# Designing a minibinder for a Sphingomonadales DUF6878 domain-containing protein

Target sequence: MTNPPFVPAFDMTAFLARQAEFDKRASEIFPVNKAAVLSVLARAGITLVTVRFDGGGDSGQIEEIDARSGESSADLPDTSVEIARCEFHDEEVRHVTVPLPEAIEAMCYDLLESKHGGWENNEGGYGEFTFDVAAGTIVFDFNYRIERSENHYHEL

Starting binder: MPRPHIDLSGVKTVDDVFSIVENLPDEDLPALAPDAEPRNIIFRQDVDLDDDPDGDVRVRLRIYPSRNSYRIVVTVRFKDGREVRVRIRRPRRR

All structures and binding effects here are model predictions, not experimental findings.

## N68R

Summary for binder change N68R: a predicted setback, so the starting design remains the reference. In this binder loop, N68 only grazes target E102 and E105, whereas arginine rests against E102 and hydrogen-bonds to E105 through its backbone. Those gains don't explain the result, though binder F18 and Y64 each lose a contact.

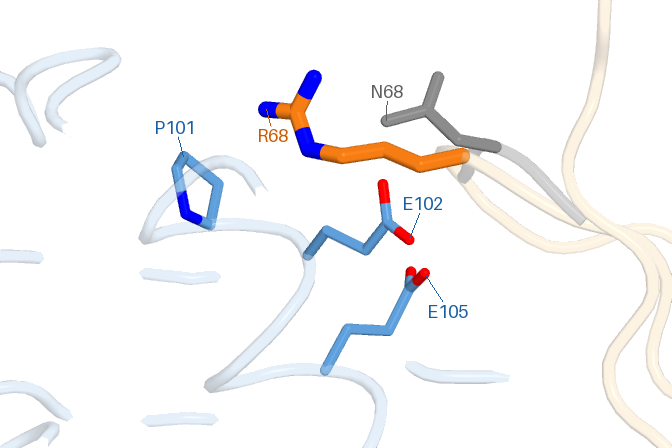
N68R, with the old side chain in gray, the new one in orange, and target P101, E102 and E105 in blue. Each close-up shows one of several predicted models, with close polar atoms joined by dashes; the text counts only contacts that most of the models share.

## Y64I

Owing to Y64I, the modelled complex weakens. On the binder's second strand, tyrosine lies against target D58 and E120, while isoleucine hardly reaches G60. The binder shifts and its R71 loses bonds to target G60 and E120, suggesting that the larger ring helps seat it.

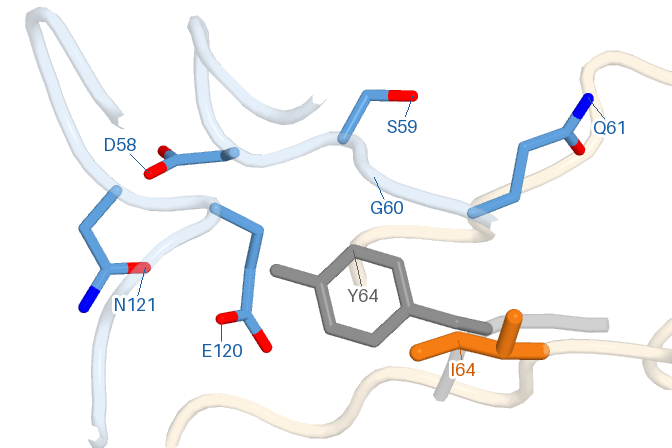
Y64I near target D58, G60 and E120.

## V86H

Introduced into this binder, V86H is a large setback for predicted binding. Valine on the fourth strand sits against target F88, but the mutant has no reliable placement. A polar ring probably suits this hydrophobic contact poorly.

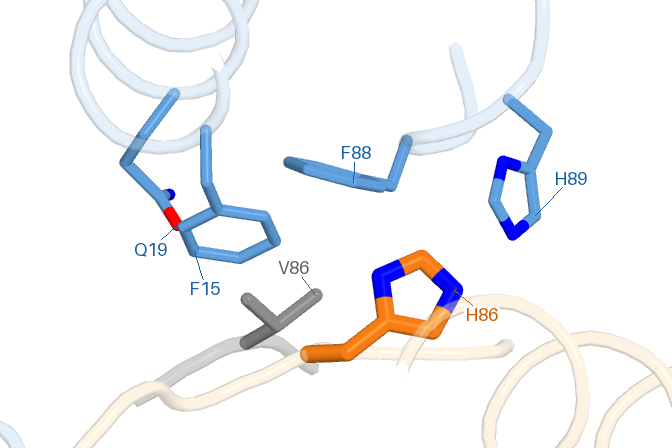
V86H near target F15, Q19 and F88.

## D54N, Y64S, F78Y and V86S

For predicted binding, these four changes are very harmful, leaving no dependable binding arrangement. Binder D54 only brushed the target, but Y64 met target D58 and E120, F78 met F10, M12 and L16, and V86 met F88. Shrinking side chains and adding hydroxyls at hydrophobic contacts could both hurt, though no single change can be blamed.

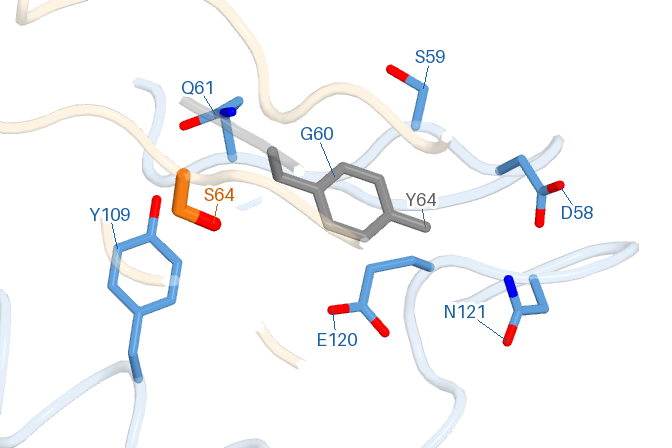
Y64S near target D58 and E120, with the mutant laid onto the reference pose.

## V14P, R39D, S66L and R89L

Summary for this mutant: predicted to be about neutral, so the reference stays. Binder P14 keeps valine's contacts with target F10 and F15, and L66 still touches Y109. Binder D39 gives up arginine's hydrogen bonds and its salt bridge to target E63, while L89 removes a positive charge near target R85. Losses and gains may cancel.

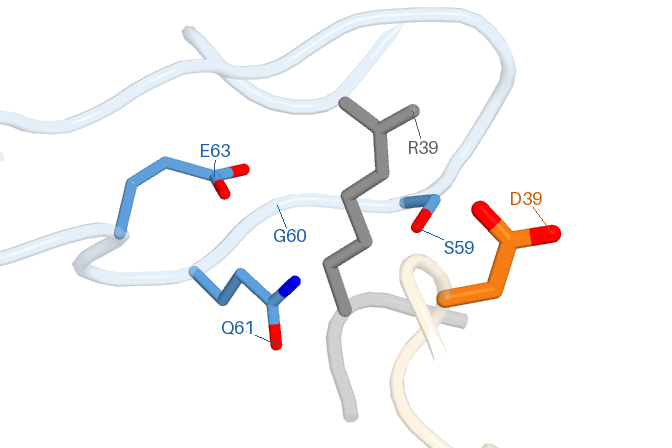
R39D near target S59, G60, Q61 and E63.

## V14P, S19R, N68R and V84A

Owing to these changes, the modelled complex strengthens, and this mutant becomes the reference. Binder P14 retains target F10 and F15, position 19 still has no lasting contact, and R68 now forms a salt bridge with target E102. Binder A84 keeps target F15 but releases Q19, which bonds to the backbone of binder R85. N68R hurt on its own, so the benefit apparently depends on the other changes.

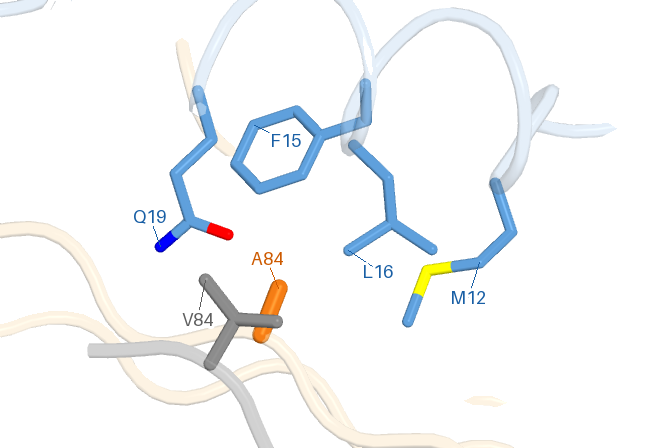
V84A near target F15 and Q19.

## F18V

Introduced into this binder, F18V is an improvement for predicted binding and is carried forward. Phenylalanine in the first helix touched target F88 and H89; valine keeps both and adds F15. Binder D15 also gains contacts with target F15 and H89. The smaller side chain may let the helix settle more snugly among these rings.

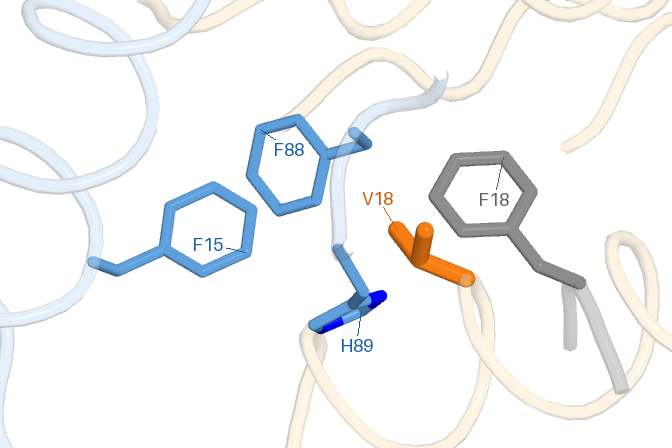
F18V beside target F15, F88 and H89.

## T13I, D15S, E22D and F78Y

For predicted binding, this set is very harmful, and the mutant cannot be placed with confidence. In the reference, binder T13 touches target F10, D15 pairs with R18, both D15 and E22 hydrogen-bond to H89, and F78 contacts M12 and L16. Shortening the two polar side chains could break that network. F78Y has now appeared in two mutants that fared badly, but never alone.

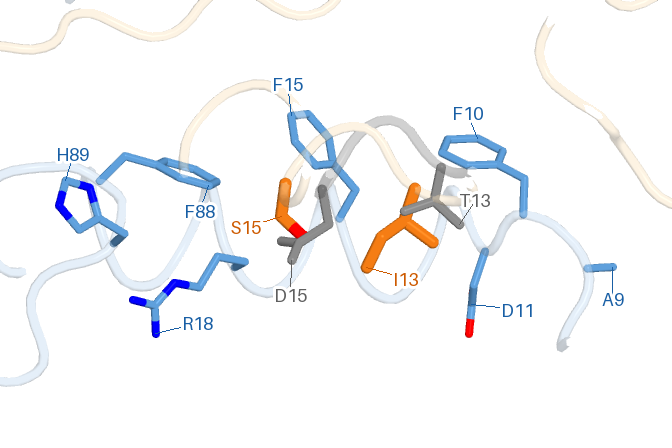
D15S and T13I near target F10, F15, R18 and H89.

## S69L, V76I and R87Q

Summary for these changes: a predicted improvement, giving a new reference. On the binder's third strand, S69 had no stable contact, whereas leucine lies along target helix residues E102, E105, A106 and Y109, plausibly covering their nonpolar portions. Binder I76 keeps target F15. Binder Q87 trades arginine's salt bridge with target D23 for hydrogen bonds to D110 and the Y109 backbone. The three contributions can't be separated.

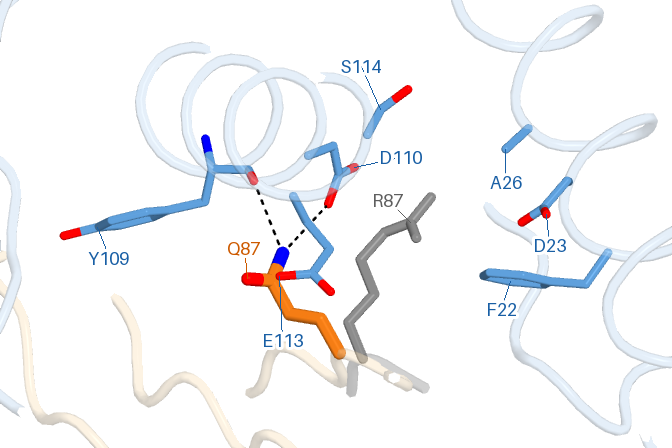
R87Q near target D23, Y109, D110 and E113.

## L49Q

Owing to L49Q, the modelled complex weakens. Neither side chain at this first-strand position holds a target contact, yet the salt bridge from binder R39 to target E63 and the hydrogen bond from binder R60 to target N121 disappear. The effect seems indirect, perhaps through the binder's own packing.

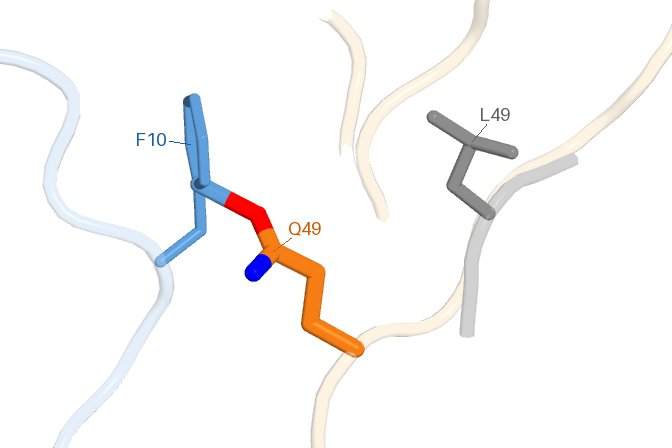
L49Q and target F10, with the old binder laid onto the new pose.

## R67L, R71E and Q87Y

Introduced into this binder, these changes are a large setback for predicted binding. Binder L67 loses arginine's hydrogen bonds to target E63 and E105. Binder R71 engaged target G60, Y109 and E120, but in the shifted complex, glutamate pairs with target R85 instead. Binder Y87 keeps the bond to target D110 and loses the one to Y109. Reversing the charge beside an acidic target residue is a plausible contributor.

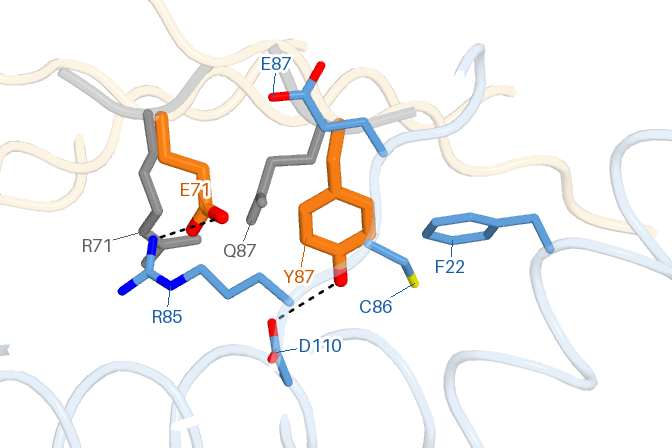
Q87Y and R71E with target F22, R85 and D110, the old binder laid onto the new pose.

## R19N, R68H and R71D

For predicted binding, this trio is very harmful. Binder N19 still touches target H89, and H68 keeps arginine's contacts except the salt bridge to target D78. Binder D71 retains only target Y109, losing G60 and E120. Both mutants with an acid at position 71 fare badly, which suggests a preference for positive charge without isolating it.

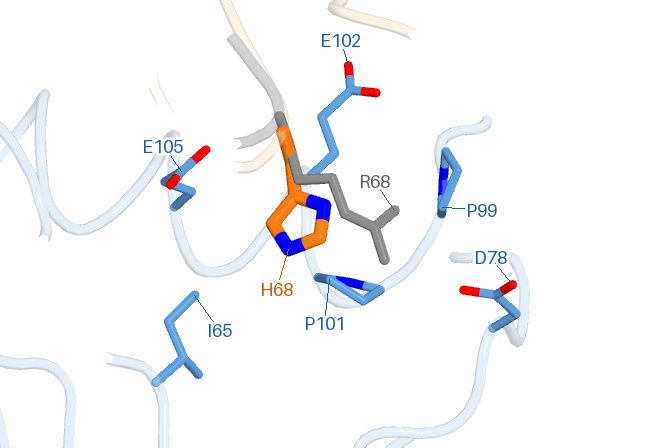
R68H near target D78, P101, E102 and E105.

## I42V and S66L

Summary for this pair: a large predicted setback. Binder V42 touches target D58 as isoleucine did, but L66 cannot make serine's hydrogen bonds to target E105 and Y109. The binder moves, and its E22 loses bonds to the target backbone at F88 and H89. S66L was tolerated in an earlier combination, before serine made those bonds, so any cost probably depends on context.

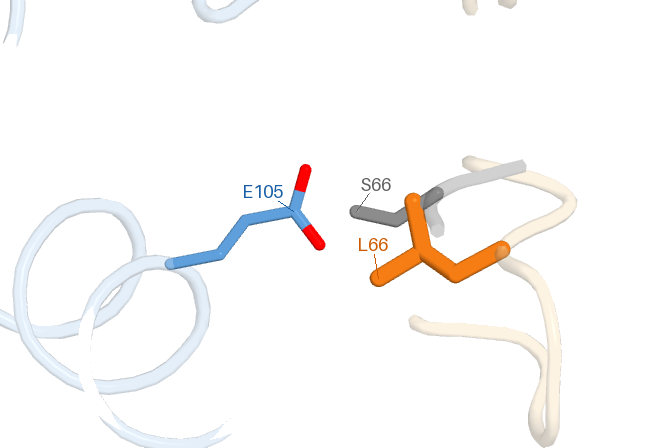
S66L beside target E105, with the old binder laid onto the new pose.

## V18L, L69K and V86L

Owing to these changes, the modelled complex weakens sharply, with no trustworthy placement. Binder V18 and V86 both sat against target F88, where two leucines might crowd each other. L69K puts a charge on the side chain that covered target A106 and Y109. Which matters most is unknown.

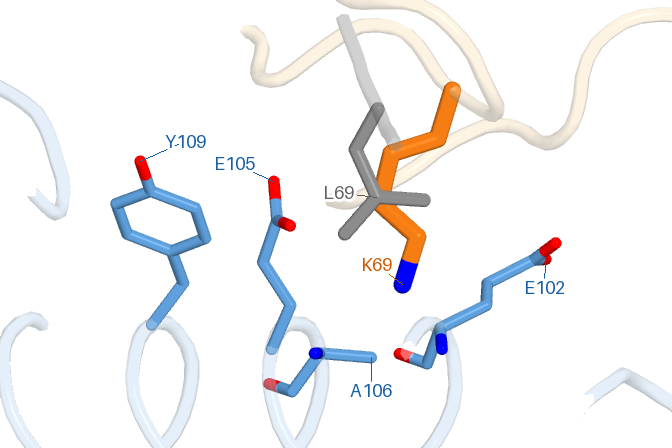
L69K near target E102, E105, A106 and Y109, with the mutant laid onto the reference pose.

## P38G and S66K

Introduced into this binder, P38G and S66K are a large setback for predicted binding. Binder P38 only skimmed target Q61, and glycine makes no lasting contact. Binder K66 leaves target E105 and Y109 for Q61 and a salt bridge with E63, while binder R67 also loses its bond to E105. The new charge pair apparently cannot make up for these losses or a potentially floppier loop.

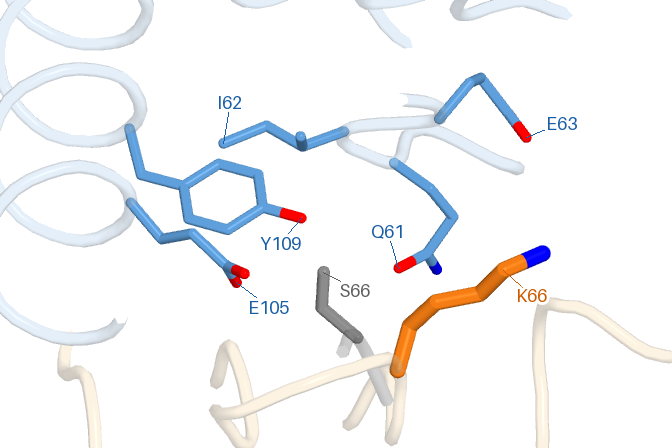
S66K near target Q61, E63, E105 and Y109.

## V86I and R89L

For predicted binding, this pair is beneficial and is kept. Binder I86 retains target F88 and adds F15 and Q19, extending valine's reach while keeping the β-branched shape that histidine, serine and leucine lack. Binder L89 gives up a salt bridge with target D110, but removes the like charge near target R85 and lies against A106 and Y109. Either or both may account for the gain.

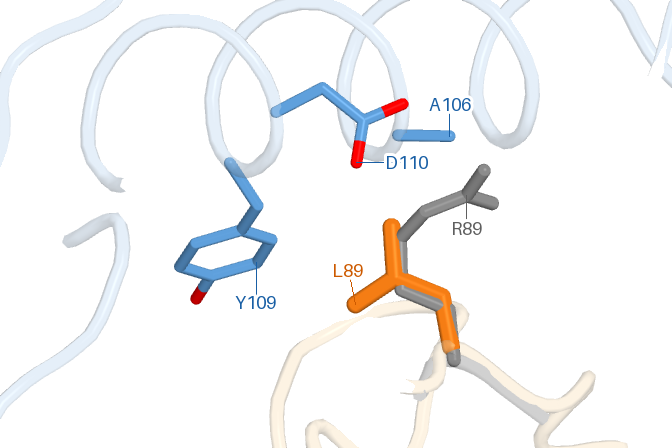
R89L near target A106, Y109 and D110.

## What this target wants from a binder

That last mutant is the best overall, with a confidently modelled interface and far better predicted binding than the start.

Final binder: MPRPHIDLSGVKTPDDVVRIVENLPDEDLPALAPDAEPRNIIFRQDVDLDDDPDGDVRVRLRIYPSRRLYRIVVTIRFKDGREARIQILRPRRR

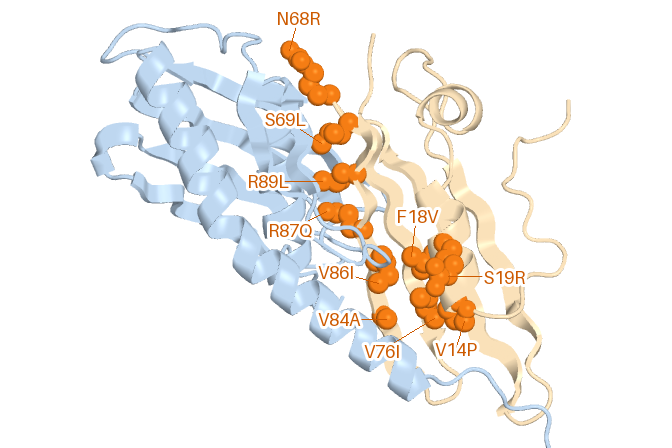
The final complex, with the target in pale blue, the binder in pale orange and the changed side chains as orange spheres.

The predictions favor well-fitted hydrophobic side chains against target F10, M12, F15, L16 and F88, supplied by binder P14, V18, I76, F78 and I86. Valine beats phenylalanine at binder position 18, and β-branching appears to suit 86. Along the target helix from E102 to D110, the favored design uses leucines at 69 and 89, with hydrogen bonds from S66 and Q87.

The target's acidic patches are met by binder R44 and R62 at D58, R71 at E120, and R68 at D78, although R68 was a predicted setback alone. Binder Y64 lies against target S59 and E120 and bonds to D58, while binder D15 and E22 hold target H89.

The predictions argue against isoleucine at binder position 64, histidine at 86 and glutamine at 49. With less certainty, since these came in combinations, they also disfavor acids at 71, tyrosine at 78, and larger side chains at 66 once serine's hydrogen bonds are established.